# Side-chain swaps in an antibody against a Prevotella protein

The target is a nucleotidyltransferase domain-containing protein from Prevotella: MEARLYGSEARGDARPDSDIDLLILVDQPTVTGKDEDAIFAPLYQLELQSGVIINPLIIPKSQWGANVSPFYINVENEGVVL

The starting antibody Fv, numbered sequentially along each chain, is: VH: QVQLKQSDAELVKPGASVKISCKASGYSFIYYPWHWVKQKPEQGLDWIGYIQLLYGEIKYNEKFKDKVTLTADKSSSTASMHLNSLTSEDSAVYFCKRGNYRRLYWGQGTTLTVSS VL: DILMTQSHKFMSTSVGDRVSITCKASQDIDKVLAWYQQKPGRSPKVLIYSASIRYTGVPDRFTGSGSGTDFTLTISNVQSEDLTDYFCQQYDDLPLTFGVGTKLELK

This is the structural model for those sequences.
Amino acid sequence: MEARLYGSEARGDARPDSDIDLLILVDQPTVTGKDEDAIFAPLYQLELQSGVIINPLIIPKSQWGANVSPFYINVENEGVVL
Amino acid sequence: QVQLKQSDAELVKPGASVKISCKASGYSFIYYPWHWVKQKPEQGLDWIGYIQLLYGEIKYNEKFKDKVTLTADKSSSTASMHLNSLTSEDSAVYFCKRGNYRRLYWGQGTTLTVSS
Amino acid sequence: DILMTQSHKFMSTSVGDRVSITCKASQDIDKVLAWYQQKPGRSPKVLIYSASIRYTGVPDRFTGSGSGTDFTLTISNVQSEDLTDYFCQQYDDLPLTFGVGTKLELK
Repeated sequence: MEARLYGSEARGDARPDSDIDLLILVDQPTVTGKDEDAIFAPLYQLELQSGVIINPLIIPKSQWGANVSPFYINVENEGVVL
Repeated sequence: QVQLKQSDAELVKPGASVKISCKASGYSFIYYPWHWVKQKPEQGLDWIGYIQLLYGEIKYNEKFKDKVTLTADKSSSTASMHLNSLTSEDSAVYFCKRGNYRRLYWGQGTTLTVSS
Repeated sequence: DILMTQSHKFMSTSVGDRVSITCKASQDIDKVLAWYQQKPGRSPKVLIYSASIRYTGVPDRFTGSGSGTDFTLTISNVQSEDLTDYFCQQYDDLPLTFGVGTKLELK
């Protein structure tokens, strides 16, 4: 499992109250409700502690880059691996 | 703030087709699937399916696959559900839904009445 | 398909009481269950996800419990605005499925 920051936080132009956009690449070929809950639970705790909204996007690694899109290109160019 | 605005109530005749739309405003819509849910009066909810635009994935509940076609348009931030060959069994309120259980957004519902 | 059963379509209670609404899944869904409230003419509002985690802004009087196949939504100190419909939903596997709902009424 790999996480990347993208959007304004990754570019370094985020306002203090900006949402954090987070790409999460998982090793499984599909994402189940159990997988989502396991990923979201710690993120919810971080939101409560920080007061900042975190927007996760969960994608199987096998699907990331399978079709090259403007979103894919932007994240590959600007994203920050955590 | 994200809002989902659904198209107006429809009154149609059996055998017709109808399109119900759901327009998103606010935060980015392309990252979350558009789910559709059917609710008959005083009954439970049925999940119809979802469409997501990042990979172009569409999933249907098997019971609706011959009734429903889902589409979405990135440029207008609008998802649509096409229902064909309408019968009285299709009379219901239809909801669109987006997000995750941390930030879940529902449209206001669209009432479809199929009457002879 | 995973069948979600709410055995009571109606339940009677009084303001200030404690009531428990039950939901049973036809197979083990771990904790991958949500509870919704729905008022007449309105869209559903999520109360609980992951069986026991309250959605943002949901009052403490709503608690969820259970795992596997047996789940409970408990409302303590029932308020008049709580006298409405409640659904469970599994999101462990497709198709997503809902209980038929339980209407909470004034005794």

All structures and binding outcomes here are computational predictions, and none has been measured.

1. What happens with heavy-chain L54R and Y55Q plus light-chain Y91N? Predicted binding is reduced, so the starting design remains the template, the best design so far. In the template, the two CDR-H2 residues cover target I59, Q63 and F71, while Y91 in CDR-L3 hydrogen-bonds to target D37. The variant cannot be placed reliably, but polar replacements may suit the greasy I59 and F71 poorly.

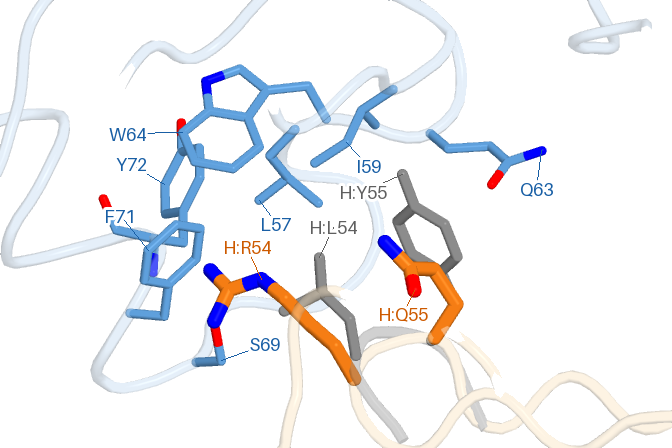
Heavy-chain L54R and Y55Q on the template's pose (old side chains gray, new orange), with target L57, I59, Q63 and F71 in blue. In every panel, a dashed line is a polar contact in that particular model; some don't hold up in repeat predictions, and the text doesn't count them.

2. How do heavy-chain Y27N and light-chain D30V fare? Predicted binding is essentially unchanged, and the template stays. Y27 in CDR-H1 only grazes the target, whereas D30 in CDR-L1 forms a salt bridge with target K34. The pose shifts and neither replacement holds a contact, suggesting that this bridge is dispensable.

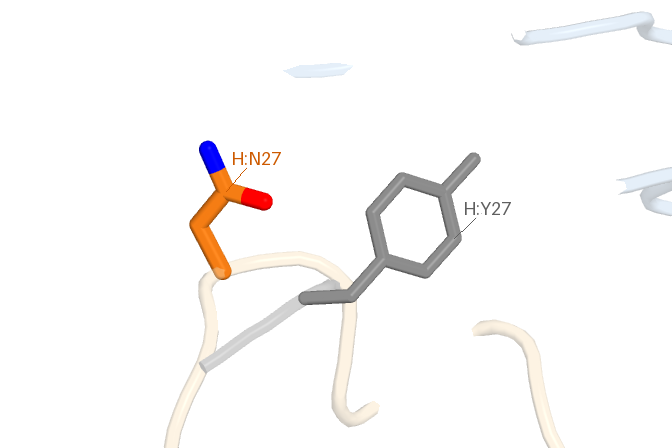
Heavy-chain Y27N, with the old binder laid onto the new pose and no target residue near enough to draw.

3. What follows from heavy-chain R102L with light-chain V32L, S50T and D92Y? The variant ranks lower and is dropped. In the template, R102 in CDR-H3 pairs with target E47, light-chain V32 rests on target G33 and K34, and light-chain S50 hydrogen-bonds to target D37. Without a dependable new pose, the cause remains open.

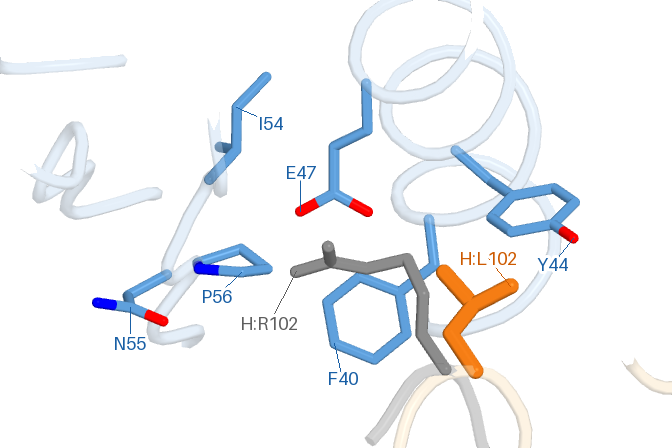
Heavy-chain R102L beside target F40, Y44 and E47.

4. What do heavy-chain Y55I and R102F do? They are predicted to stabilize the complex, and both enter the template. Heavy-chain I55 keeps the contacts with target I59 and Q63. F102 gives up the salt bridge but nestles against target F40, L43, Y44, E47 and P56. An aromatic ring plausibly suits this largely hydrophobic patch, though neither swap is tested alone.

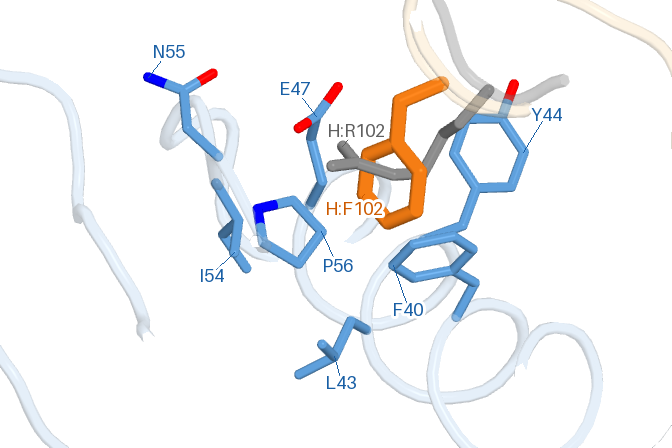
Heavy-chain R102F among target F40, L43, Y44, E47 and P56.

5. What about heavy-chain L54I and I55Y with light-chain T56N and D92G? Predicted binding is improved, and all four carry forward. Heavy-chain I54 trades target F71 for L57, and the restored tyrosine adds target P60. In CDR-L2, where threonine only brushes target Y44, N56 makes a backbone hydrogen bond to it and touches target L48. Light-chain position 92 stays marginal, so the gain may be shared between the two CDR2 loops.

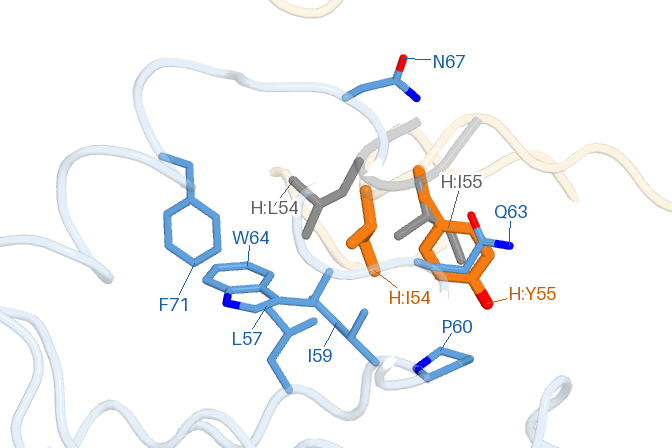
Heavy-chain L54I and I55Y near target L57, I59, P60, Q63 and F71.

6. Where do heavy-chain Y55P and R103D plus light-chain Y55L rank? Far lower, so the template stands. The swaps remove the heavy-chain ring lying on target I59, P60 and Q63, and reverse the CDR-H3 charge paired with target E47. Repulsion from E47 is plausible, although the variant's pose is too uncertain to show it.

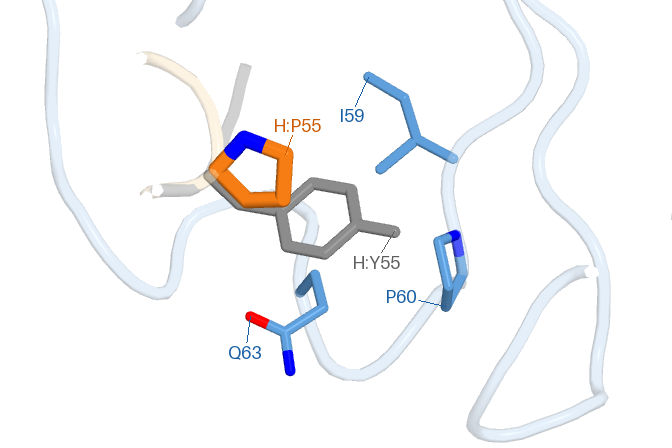
Heavy-chain Y55P on the template's pose, with target I59, P60 and Q63.

7. How does the complex respond to heavy-chain Y55R and F102L with light-chain K31N? These swaps are predicted to destabilize it greatly and are discarded. Light-chain K31 has no lasting contact in this template, whereas both heavy-chain rings lie against the target. Their loss is the likelier cause, though no trustworthy pose emerges.

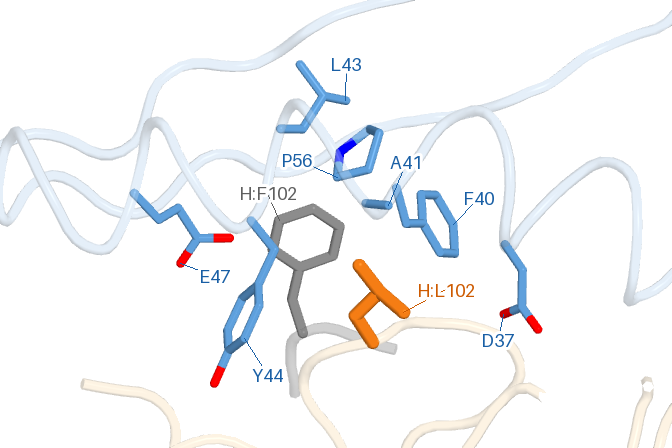
Heavy-chain F102L beside target F40, L43, Y44 and P56.

8. What comes of heavy-chain R103P with light-chain Y91N? The pair is strongly disfavored by the calculation and is not kept. The template's arginine pairs with target E47 and hydrogen-bonds to target N55 and the I54 backbone, which proline's side chain cannot do. Asparagine may also be too short to replace tyrosine at target D37. Both are inferences, since the variant has no reliable pose.

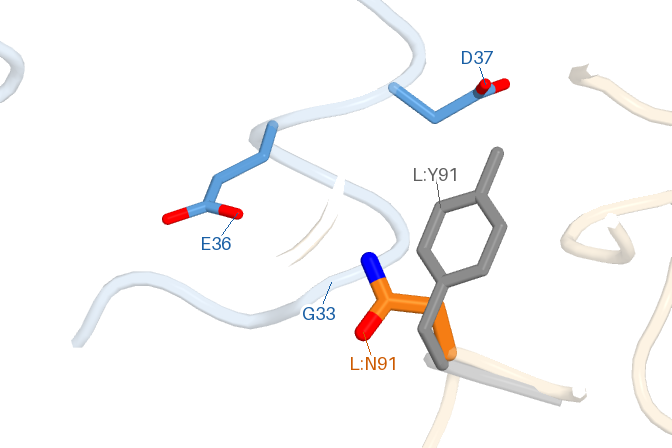
Light-chain Y91N near target G33, E36 and D37.

9. What is the effect of heavy-chain Y31M and R103K with light-chain L96Y? The variant ranks higher and becomes the template. M31 in CDR-H1 still meets target L57 and F71, and K103 preserves the salt bridge to target E47. Unlike leucine, Y96 in CDR-L3 hydrogen-bonds to the backbone of target G33. Heavy-chain N100 and Y101 also gain bonds to target E36, so several changes may contribute.

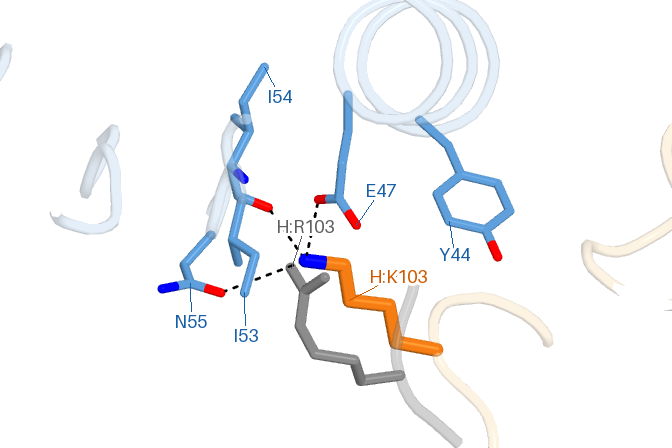
Heavy-chain R103K with target Y44, E47, I54 and N55.

10. How do heavy-chain W34I and Y101L with light-chain I53P compare? They are predicted to strengthen binding and are adopted. Heavy-chain position 34 makes no steady contact, light-chain position 53 only skims target Q45, and L101 loses tyrosine's hydrogen bonds to the target backbone at E36 and A41. Nearby packing rearranges, but the contacts do not clearly explain the gain.

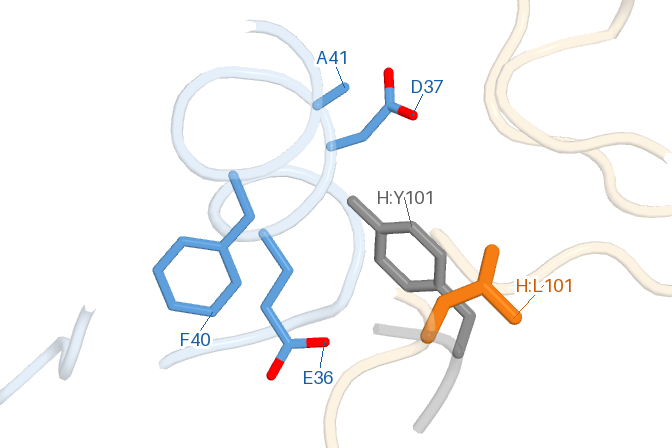
Heavy-chain Y101L near target E36, D37, F40 and A41.

11. What do light-chain K31R and G92W bring? The variant ranks about level, and the template is retained. W92 keeps glycine's backbone hydrogen bond to target T32 and adds packing against target K34. Salt bridges from light-chain positions 31 and 93 to target D37 and K34 disappear, perhaps cancelling the benefit.

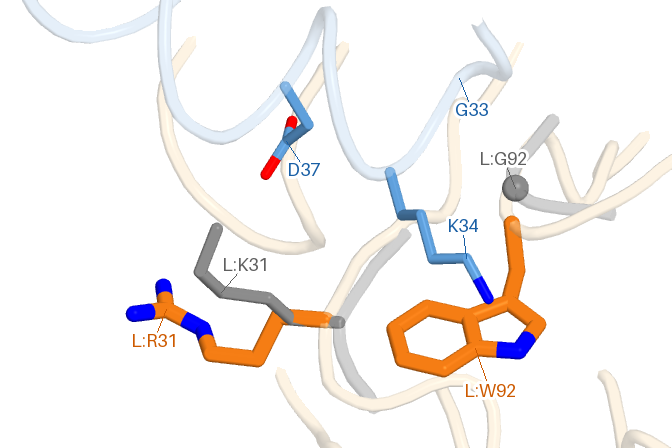
Light-chain G92W and K31R beside target G33, K34 and D37.

12. What happens with light-chain Y55F and Y96F? Predicted binding stays about the same, and neither is kept. F55 in CDR-L2 lies against target Y44 as tyrosine does. F96 loses the hydrogen bond to target G33, while the light-chain G92 backbone gains one. Neither hydroxyl appears essential.

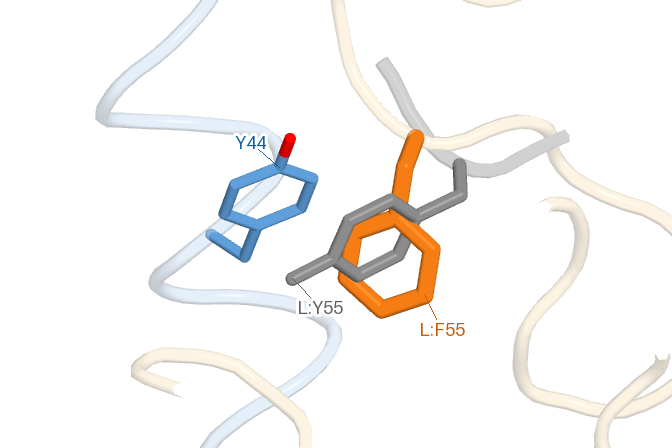
Light-chain Y55F next to target Y44.

13. How does the calculation treat heavy-chain S28D and G56D? It favors them, and both join the template. These CDR-H1 and CDR-H2 positions hold no steady target contact before or after. The contacts therefore offer no explanation, though overall charge or loop shape could matter.

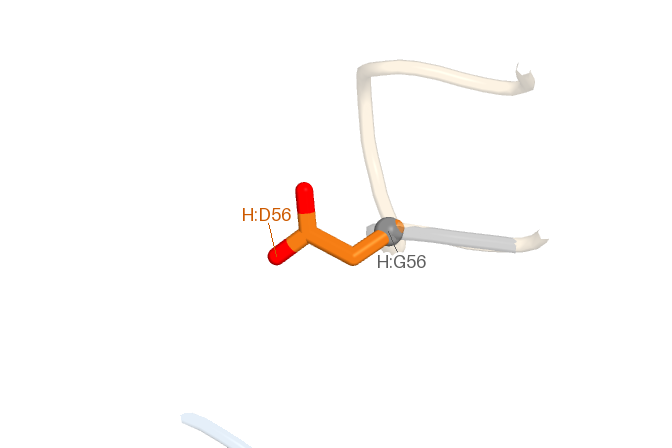
Heavy-chain G56D, with no target residue near enough to draw.

14. What results from heavy-chain I54Y and F102R with light-chain G92R? Predicted binding is sharply reduced, leaving the template in place. Heavy-chain Y54 loses target L57. R102 regains the salt bridge to target E47 but gives up packing on D37, A41 and Y44, while R92 puts positive charge beside target K34. Lost packing and repulsion probably combine.

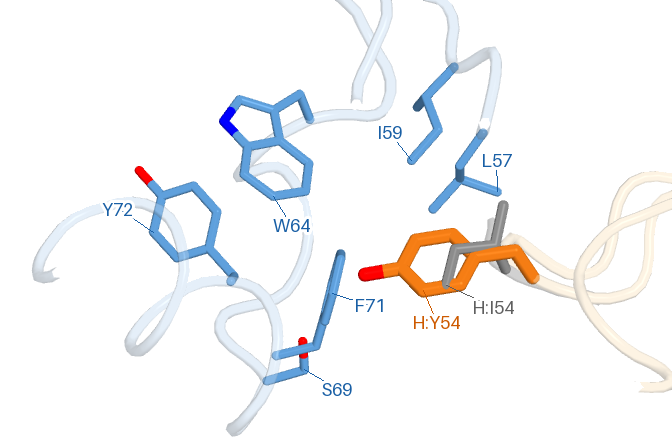
Heavy-chain I54Y among target L57, I59, W64 and F71.

15. What about heavy-chain M31Y and N100K with light-chain P53T? The variant ranks much lower and is set aside. Y31 adds contact with target L57, and light-chain position 53 remains peripheral. In CDR-H3, K100 exchanges asparagine's hydrogen bond to target E36 for contacts with F40 and P56, while heavy-chain K103 loses its bond to the target I54 backbone. The longer side chain may unsettle this loop.

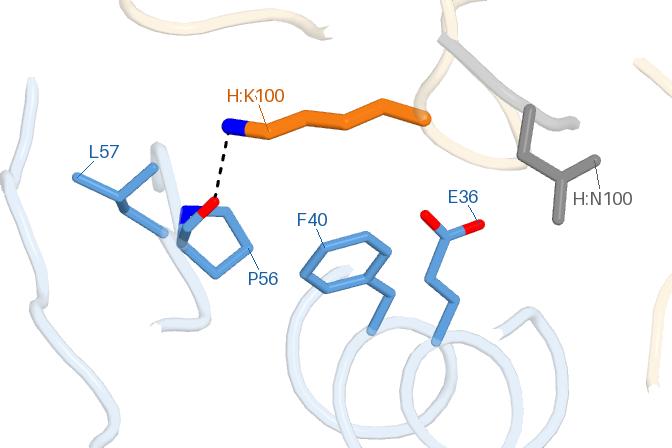
Heavy-chain N100K, with the old binder laid onto the new pose, near target E36, F40, P56 and L57.

16. How do heavy-chain F102H and light-chain P53N and Y91Q fare? They are predicted to weaken binding and are not adopted. H102 keeps target F40 and Y44 but loses D37 and A41. Q91 makes a backbone bond to target G33 but lacks tyrosine's hydrogen bond and packing at D37. Smaller, more polar side chains seem to fill these sites less well.

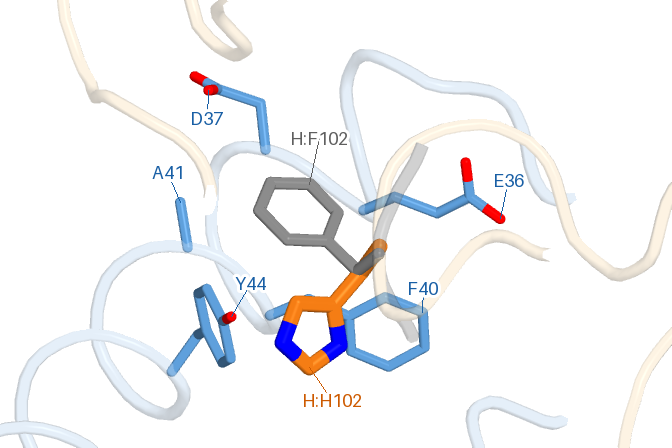
Heavy-chain F102H beside target D37, F40, A41 and Y44.

17. What follows from heavy-chain K103R with light-chain Y91D, G92E and Y96D? The set is heavily disfavored by the calculation, and the template holds. R103 keeps the bridge to target E47, as in earlier templates, so suspicion falls on the CDR-L3 acids. Although E92 pairs with target K34, D91 loses the bond to target D37 and approaches the negatively charged E36, and D96 lets go of target G33.

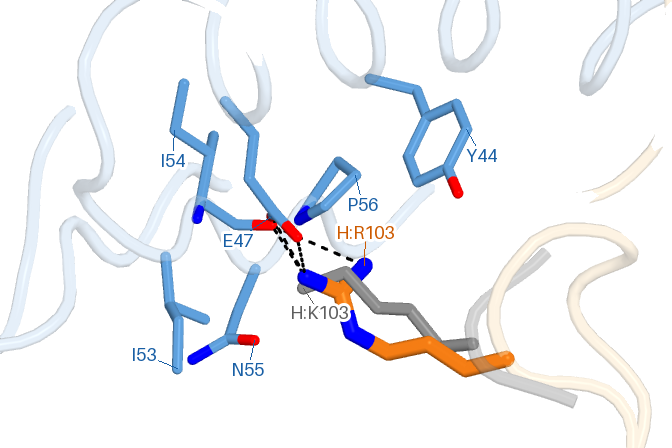
Heavy-chain K103R with target Y44, E47, I54 and N55.

18. Where do heavy-chain N100Y and light-chain L94N rank? Lower than the template, so neither is kept. Y100 leans on target E36 and F40 but lacks asparagine's hydrogen bond to E36, and N94 in CDR-L3 loses leucine's contact with target T32. Either loss could be responsible.

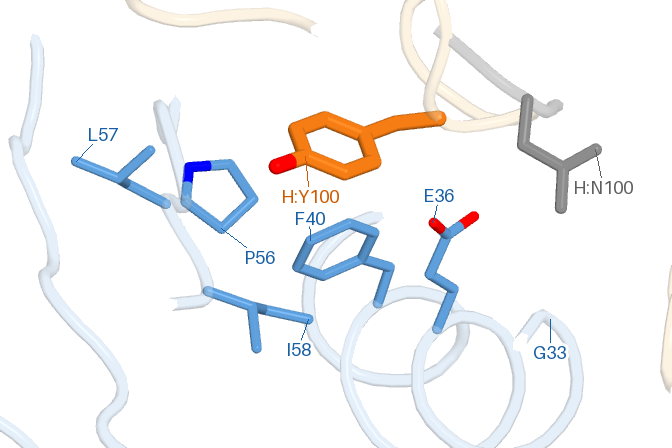
Heavy-chain N100Y near target E36, F40, P56 and L57.

The best design overall is variant 13, which ranks far higher than the start and has a confidently predicted interface: VH: QVQLKQSDAELVKPGASVKISCKASGYDFIMYPIHWVKQKPEQGLDWIGYIQLIYDEIKYNEKFKDKVTLTADKSSSTASMHLNSLTSEDSAVYFCKRGNLFKLYWGQGTTLTVSS VL: DILMTQSHKFMSTSVGDRVSITCKASQDIDKVLAWYQQKPGRSPKVLIYSASPRYNGVPDRFTGSGSGTDFTLTISNVQSEDLTDYFCQQYGDLPYTFGVGTKLELK

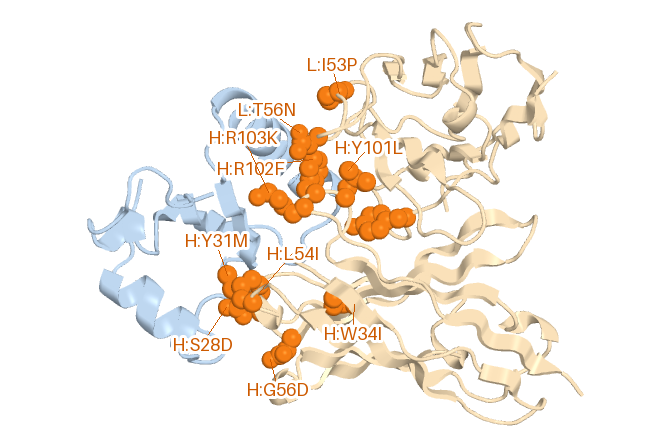
The final complex, with the target pale blue, the binder pale orange and side chains that differ from the start as orange spheres.

The predictions favor hydrophobic cover on two target patches. Heavy-chain M31, I54 and Y55 cover target L57, I59, P60 and F71. Heavy-chain F102, with light-chain Y49 and Y55, covers the target helix bearing F40, A41 and Y44. Every variant that replaces F102 ranks lower, though each carries other swaps too.

Around these patches, the calculation favors polar partners for the target's acids: lysine or arginine at heavy-chain 103 for E47, the small heavy-chain N100 for E36, and light-chain S50 and Y91 for D37. Light-chain G92, L94 and Y96 follow target T32 to K34, with tryptophan tolerated at 92 and phenylalanine at 96. Heavy-chain D28 and D56 are favored as a pair without steady contact.

Judging from these combined swaps, the predictions argue against proline or acid at heavy-chain 103, large residues at heavy-chain 100, polar replacements on the hydrophobic patches, loss of light-chain Y91, and like charges beside target K34 or E36.